# Editing an antibody Fv against a Chloroflexota DUF2513 protein

The target was a DUF2513 domain-containing protein from Chloroflexota.

Target sequence (residues cited without a prefix): MKGPLDHPEARLLLAGLARGGRLRDARDLEGVKRVTFELDGEARAVSPEAVAALVAAGLIDSNKKFPSATYWLTEAGKRAAAARALPRQGPLNTD

Starting Fv (heavy chain H: and light chain L:, each numbered sequentially): VH: QVQLKQSGPGLVQPSQSLSITCTVSGFSLTRFDVHWVRQSPGKGLEWLGVIWENGSTDYNTPFTSRLSINKDNSKSQVFFKMNSLQSNDTAIYYCARPLSFLPLALGYWGQGTLVTVSA VL: DILLTQSPVILSVSPGERVSFSCRASQSISNKLHWYQQRTNGSPRLLIKYATQSVDGIPSRFSGSGSGTDFTLSINSVESEDIADYYCQQSYSYPYTFGAGTKLELK

The two are predicted to dock like this:
């Protein structure tokens, strides 16, 4: 496994965004940047390294707002998330 | 409420296949990945692979040629199949789900299935 | 693959004592380290996630510390129900890997 999809948290963030999840950064009261991911009413802190990996690969982009930003899938990100198609019924897994 | 229940223990002849069904409740297989981990005297706890919510799979390298994970979302079942078992494949096999959607710690585990490969 | 080395192999302590379990990673894994308890005939039970974060339903006597390569699980006052094997696991990269475990015994 190589690239940003070999990073477990980054891979799940990509899949979660494709499911309608929301990825945002914001600064807390002490000015520290916090990255959160929300899906199905649950919010979780996520590592900035995972976000950076997806940005560097061109799979997500942001509105670049201050003091908080929202991220979304690029067209490449949508294709990467979709590439995990369900296997056909049979004895072998697909890739 | 989250539960993963595994089919019972197995005795397997050398070079035969192992099949385990993990039946889940309290969550949807369309929303959560399911992982498989085994525990053996020789190698301890070993991650075997994962089936993702969309049905794609990833396997640990030593198992890629003989491991197959499938699922039926409507029946809430995950199917684990491993071919060409040898004596060192004797282990307790677990299905497990992450605590939350993100790829974090495995918060929910099946009861385990003891698989013995006869010498 | 990332190797996790746990030490010691066995810890023997009296009830009420503080105990610490060590896990060392072969490379930096940030905070992507999780701790599990396994009682005899039981499945693994998640105790601590992301090195230091509490898990709902786990007694507050369990805590975790560390980042990078050196991680510690602590029980601040051991109880008899804590007799078990303890494992660390990393989720920094695939494949996920586990340490070999530390057995906790009461004297």
């Amino acid at each position: 496994m190589k690239g940003p999809l070999d990073h477990p948290e980054a891979r799940l963030l990509l899949a979660g965004l494709a499911r309608g999840g929301r990825l945002r950064d914001a600064r807390d009261l002490e000015g520290v940047k916090r990255v959160t991911f929300e899906l199905d009413g649950e919010a979780r802190a996520v590592s900035p390294e995972a976000v950076a990996a997806l940005v560097a690969a061109g799979l997500i982009d942001s509105n670049k707002k201050f003091p908080s930003a929202t991220y979304w899938l690029t067209e490449a990100g949508k294709r990467a998330a979709a590439a995990r198609a369900l296997p056909r019924q049979g004895p072998l897994n697909t890739d | 409420q989250v539960q993963l229940k595994q089919s019972g223990p197995g005795l397997v002849q050398p070079s035969q296949s192992l099949s385990i069904t993990c039946t889940v409740s309290g969550f949807s297989l369309t929303r959560f990945d399911v992982h498989w981990v085994r525990q053996s005297p020789g190698k301890g706890l070993e991650w075997l692979g994962v089936i993702w919510e969309n049905g794609s799979t990833d396997y640990n390298t030593p198992f890629t040629s003989r491991l197959s994970i499938n699922k039926d979302n409507s029946k809430s079942q995950v199917f684990f199949k491993m071919n060409s078992l040898q004596s060192n494949d004797t282990a307790i096999y677990y299905c497990a789900r992450p605590l939350s959607f993100l790829p974090l710690a495995l918060g929910y585990w099946g009861q385990g299935t003891l698989v013995t490969v006869s010498a | 693959d990332i190797l996790l080395t746990q030490s010691p192999v066995i810890l023997s302590v009296s009830p009420g004592e503080r105990v610490s379990f060590s896990c060392r990673a072969s490379q930096s894994i940030s905070n992507k380290l999780h701790w599990y308890q396994q009682r005899t005939n039981g499945s693994p039970r998640l105790l601590i996630k992301y090195a230091t974060q509490s898990v709902d339903g786990i007694p507050s006597r369990f805590s975790g510390s560390g980042s990078g390569t050196d991680f510690t699980l602590s029980i601040n006052s051991v109880e008899s129900e804590d007799i078990a094997d303890y494992y660390c696991q990393q989720s920094y990269s695939y494949p996920y890997t586990f340490g070999a475990g530390t057995k906790l015994e009461l004297k």

All structures and binding outcomes here are predictions from modeled complexes, not measurements.

## Variant 1: H:N54D

H:N54, in CDR-H2, lay against R84 and hydrogen-bonded to its backbone, while its own main chain bonded to that of L86. Changing it to aspartate was predicted to diminish binding, so the starting design remained the baseline.

The variant could not be placed reliably on the target. An acid beside an arginine looks attractive, but aspartate lacks the amide NH2 that can donate a hydrogen bond to a backbone carbonyl, and that donor may have mattered more than charge.

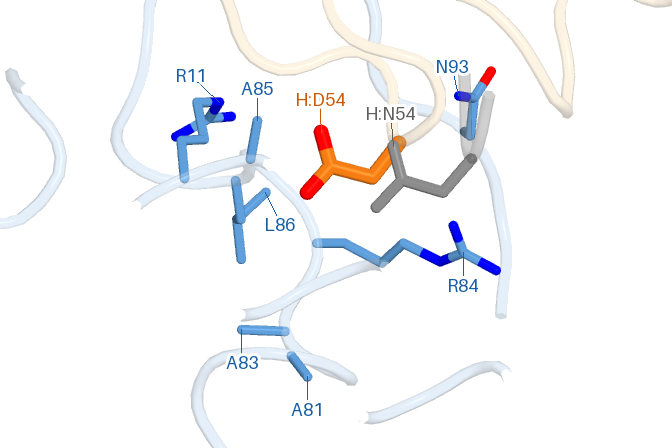
H:N54D near R84, A85 and L86, with the old side chain in gray, the new one in orange and target residues in blue. These views use one predicted model apiece and draw its polar contacts as dashes; the description keeps to bonds found in a majority of the models.

## Variant 2: H:L102V

In CDR-H3, H:L102 rested against L12, F37 and the side chain of R44. With valine there, predicted affinity decreased.

No dependable binding mode emerged. Valine is shorter and branches right next to the backbone, so it probably could not follow leucine into this largely nonpolar patch.

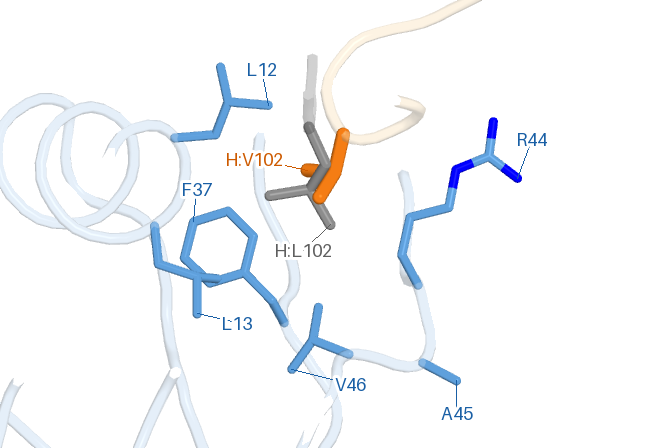
H:L102V with target residues L12, F37 and R44.

## Variant 3: H:N54Q

This edit kept the amide of H:N54, the residue bonded to the R84 and L86 backbone, and moved it out by one methylene. It was predicted to diminish binding.

The docking was again uncertain. Taken with the aspartate result, this suggested that the site needed an amide at a particular distance, since a backbone partner has little freedom to accommodate a longer side chain.

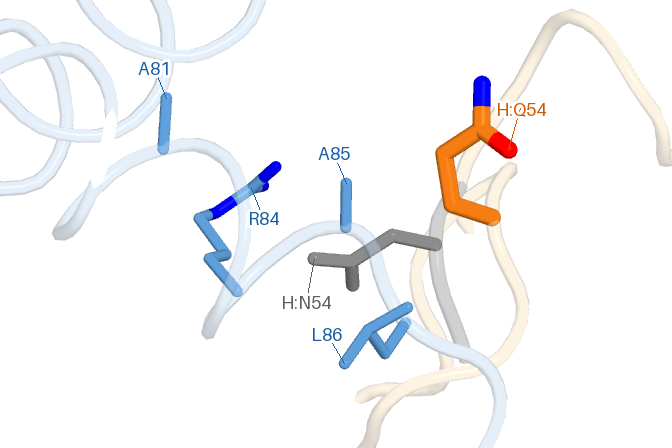
H:N54Q beside A81, R84 and L86.

## Variant 4: H:W52Y

The indole of H:W52, also in CDR-H2, leaned on R11, L12 and R84. Tyrosine took its place, and predicted affinity decreased.

The model gave no trustworthy contacts for the new ring. Tyrosine is still aromatic, but its shape differs and its hydroxyl needs water or a partner, which this spot may not have offered.

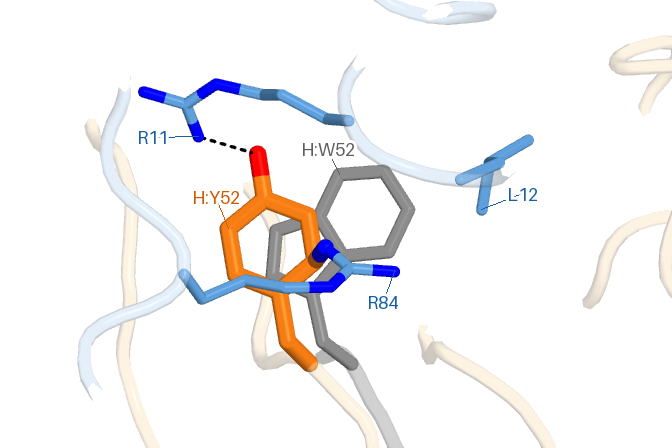
H:W52Y among R11, L12 and R84.

## Variant 5: H:W52L, H:T57A and H:S100R

Here leucine replaced the tryptophan lying against R11, L12 and R84. Alanine replaced H:T57, which had no consistent contact, and arginine replaced H:S100, which grazed E42 and R44. Together the edits were predicted to diminish binding.

The complex was too uncertain to interpret. Leucine gave up a flat aromatic face suited to arginine neighbors, and the new arginine could have met R44 as readily as E42, but no single edit could be blamed.

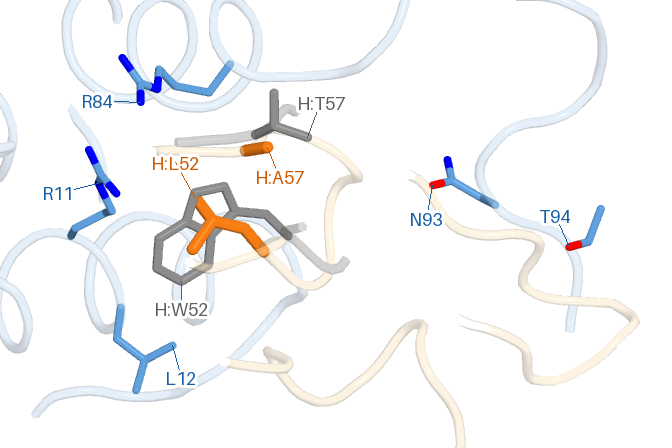
H:W52L and H:T57A with R11, L12 and R84.

## Variant 6: H:N54G

Glycine removed the H:N54 side chain that lay along R84 and bonded to its backbone. Predicted affinity decreased.

No clear orientation was found for this variant. Glycine could in principle keep the main-chain bond to L86, so the likelier losses were the amide and some loop rigidity. Changing the charge, lengthening the side chain and deleting it all pointed to a fairly specific need for asparagine.

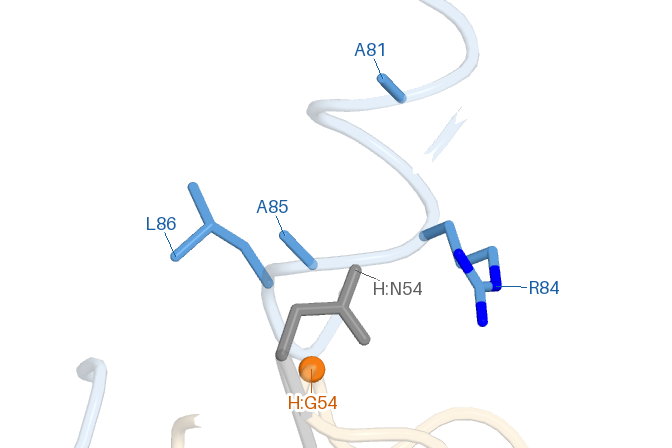
H:N54G next to A81, R84 and L86.

## Variant 7: H:S56F and L:Y94R

H:S56 touched R84 and hydrogen-bonded to it, while L:Y94, in CDR-L3, sat against P8. Substituting phenylalanine and arginine, respectively, was predicted to diminish binding.

Neither new side chain could be located with confidence. Phenylalanine may have crowded the R84 loop, and arginine removed an aromatic ring of the kind that pairs well with proline. Either could have been responsible.

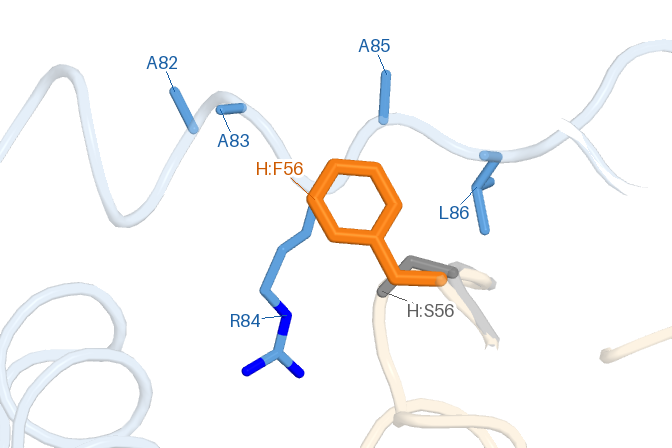
H:S56F near A83, R84 and A85, with the variant laid onto the baseline's pose.

## Variant 8: H:S56R and L:K32F

The serine bonded to R84 now became arginine. In CDR-L1, phenylalanine replaced L:K32, which formed a salt bridge with E9 and a hydrogen bond with S47. Predicted affinity decreased for the pair.

The model did not settle on an interface. Both edits were electrostatically questionable, since one put a bulky cation beside R84 and the other took a cation away from E9, but their effects could not be separated.

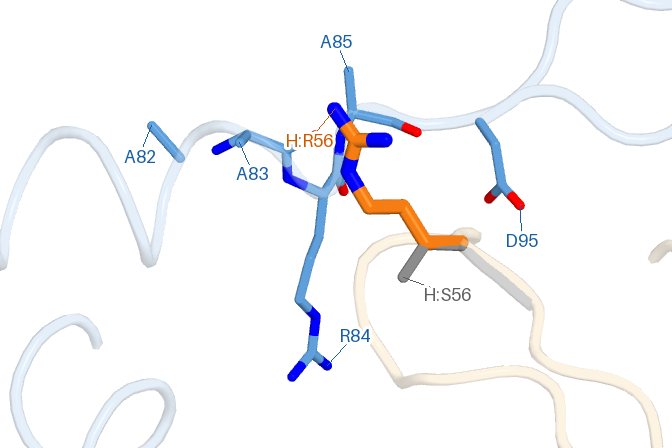
H:S56R near A83, R84 and A85, shown with the variant superimposed on the baseline's pose.

## Variant 9: L:S91M

L:S91, in CDR-L3, made only glancing contact with P8. Methionine at this position was predicted to diminish binding, leaving the starting design as the baseline.

The variant had no reliable placement, and so slight an original contact did not explain the result. A long side chain might have disturbed the packing of the antibody's own loops.

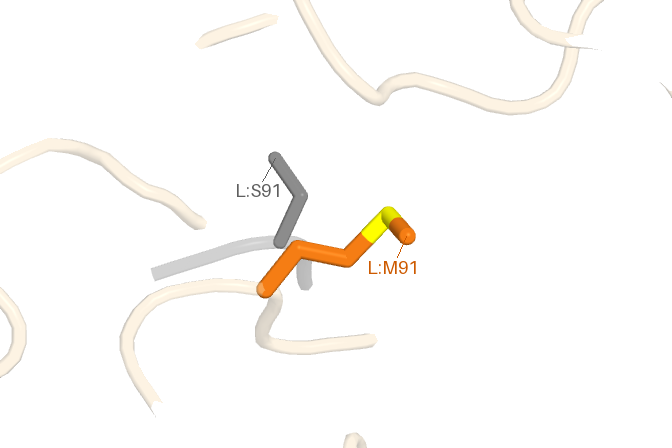
Close-up of L:S91M, with no target residue near enough to be drawn.

## Variant 10: L:Q53E and L:S91T

L:Q53, in CDR-L2, had no steady partner on the target and became glutamate. L:S91, at the fringe of P8, became threonine. Predicted affinity increased, and both edits were carried into a new baseline.

L:E53 formed a salt bridge with R44, whereas L:T91 only brushed P8, much as serine had. The added charge pair was the more obvious explanation, though neither edit was tried alone.

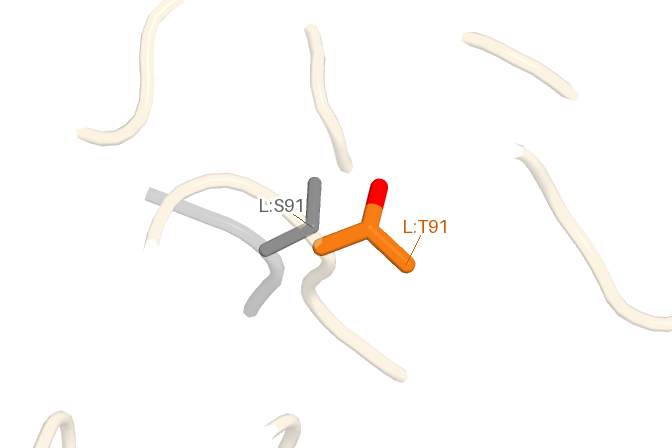
Close-up of L:S91T, which has no target residue close enough to show.

## Variant 11: H:D58N, H:L102I and H:L104Y

In the new baseline, H:D58 made a salt bridge with R11, H:L102 lay against F37 and R44, and H:L104 had no persistent contact. Changing them to asparagine, isoleucine and tyrosine was predicted to diminish binding sharply.

No credible complex resulted. Asparagine gave up the charge facing R11, and tyrosine added bulk to CDR-H3. Isoleucine shares the early branching of the valine tried before, which hinted that leucine's shape mattered at H:102, but the loss belonged to the three edits jointly.

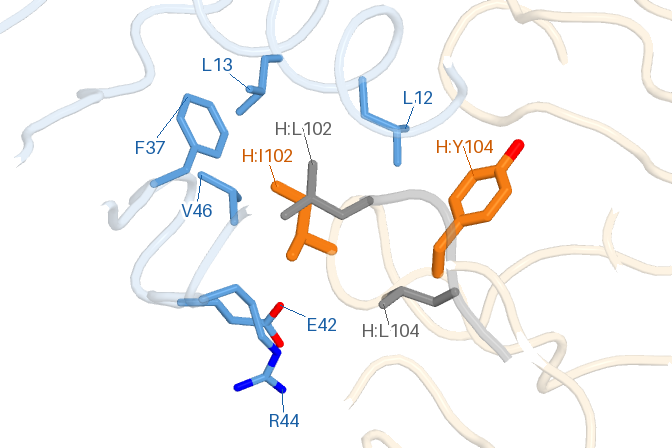
H:L102I and H:L104Y with L12, F37, E42 and R44.

## Variant 12: L:K32S

L:K32 lay alongside E9 and formed a salt bridge with it. When it was shortened to serine, predicted affinity decreased.

Serine made no lasting contact with the target. The Fv also moved, and H:W52 lost its contact with R84. The lysine therefore seemed to help orient the whole binder, a reading consistent with the earlier variant that carried phenylalanine here.

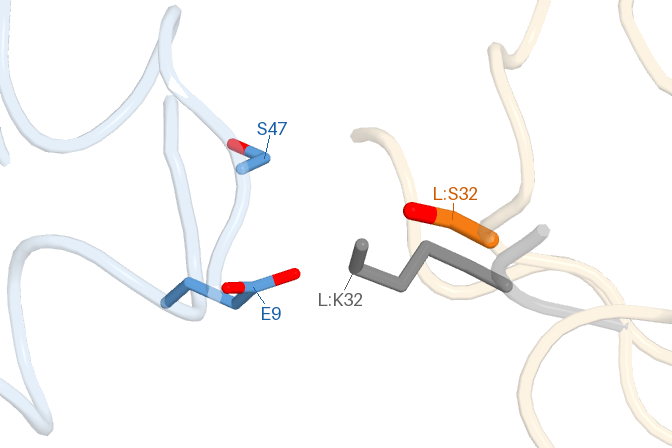
L:K32S with E9 and S47.

## Variant 13: L:T91V and L:Y96L

Both edits were in CDR-L3, where L:T91 skimmed P8 and L:Y96 pressed against it. The valine and leucine combination was predicted to diminish binding substantially, and the baseline was kept.

Valine still skimmed P8 and leucine still pressed against it, so the contacts did not account for the drop. Proline may have preferred an aromatic face, or the two lost hydroxyls may have supported the antibody's own structure.

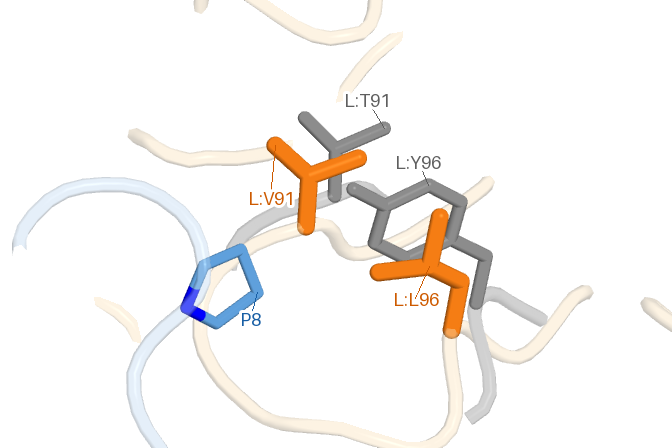
L:Y96L and L:T91V beside P8.

## Variant 14: H:F101L

H:F101, in CDR-H3, was nestled among L12, A15, G16, R19, F37 and L39. Replacing it with leucine was predicted to boost binding greatly, and this variant became the baseline.

The leucine did not simply occupy the phenylalanine's site. It lay against D40, and its backbone hydrogen-bonded to E42. Its neighbors gained contacts too: H:S100 bonded to the E42 side of the interface, and H:L102 added a backbone hydrogen bond to E42 and reached L39.

The smaller residue apparently let the loop settle along the target's strand. Although the phenylalanine had looked like a hydrophobic anchor, it may have been holding CDR-H3 away from a better arrangement.

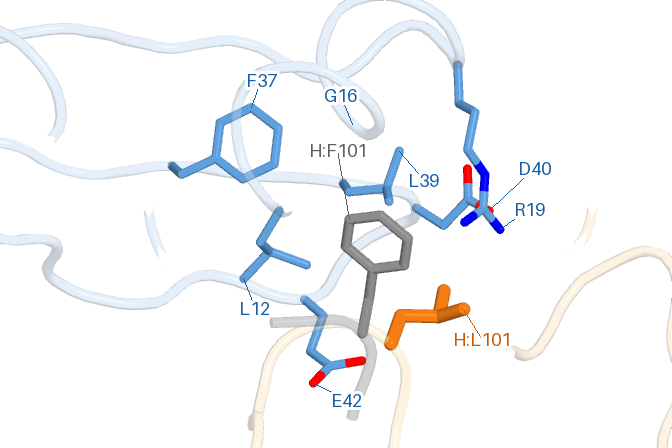
H:F101L with L12, R19, F37, L39, D40 and E42.

## Variant 15: H:W52F, H:S56G and L:N31D

By this stage H:W52 rested on R84, H:S56 made only light contact with A83 and R84, and L:N31 in CDR-L1 had no regular target partner. With phenylalanine, glycine and aspartate in their places, predicted affinity increased, and all three edits were kept.

H:F52 lay against R11 and L86, H:G56 grazed R84, and L:D31 still found no partner. Around them, CDR-H2 rearranged its contacts. H:E53 traded a salt bridge with R84 for one with R11, H:D58 lost its bridge to R11, and H:N54 gained hydrogen bonds to the backbone of A81 and A83.

A compact ring without a hydroxyl, together with glycine nearby, may have let the loop reseat. The edits were not separated, however, and the earlier tyrosine had been tried in a different baseline.

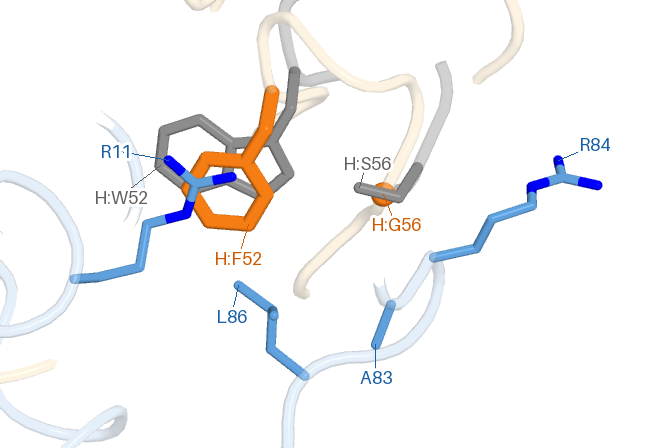
H:W52F and H:S56G with R11, A83, R84 and L86.

## The final design

The last variant was the best overall, carrying H:W52F, H:S56G, H:F101L, L:N31D, L:Q53E and L:S91T. Its interface was modeled with confidence, and its predicted affinity was far higher than at the start.

Final sequence: VH: QVQLKQSGPGLVQPSQSLSITCTVSGFSLTRFDVHWVRQSPGKGLEWLGVIFENGGTDYNTPFTSRLSINKDNSKSQVFFKMNSLQSNDTAIYYCARPLSLLPLALGYWGQGTLVTVSA VL: DILLTQSPVILSVSPGERVSFSCRASQSISDKLHWYQQRTNGSPRLLIKYATESVDGIPSRFSGSGSGTDFTLSINSVESEDIADYYCQQTYSYPYTFGAGTKLELK

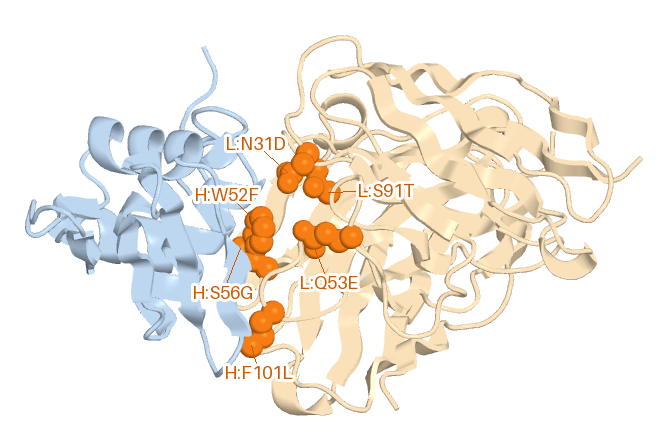
The whole final complex, with the target in pale blue, the binder in pale orange and side chains that differ from the start as orange spheres.

## What this target wants from a binder

The predictions favored a CDR-H3 that lay along the stretch from F37 to R44. Leucines at H:101 and H:102 provided nonpolar contact and backbone hydrogen bonds to E42, which H:S100 also bonded. H:L104 covered P8, E9 and L12, while tyrosines at L:94 and L:96 met P8 and L:Y50 lay against R44.

In CDR-H2, the preferred combination was phenylalanine at H:52 against R11 and L86, asparagine at H:54 for the target's backbone, and a very small residue at H:56. Complementary charges completed the modeled interface: L:K32 with E9, L:E53 with R44, H:E53 with R11, H:D58 with R88 and H:R31 with D40.

The predictions argued against replacing H:N54, removing the charge at L:32, or using phenylalanine at H:101, valine at H:102, tyrosine at H:52 or methionine at L:91. More tentatively, because those edits came in combinations, they also disfavored bulk at H:56 and loss of the aromatic rings around P8.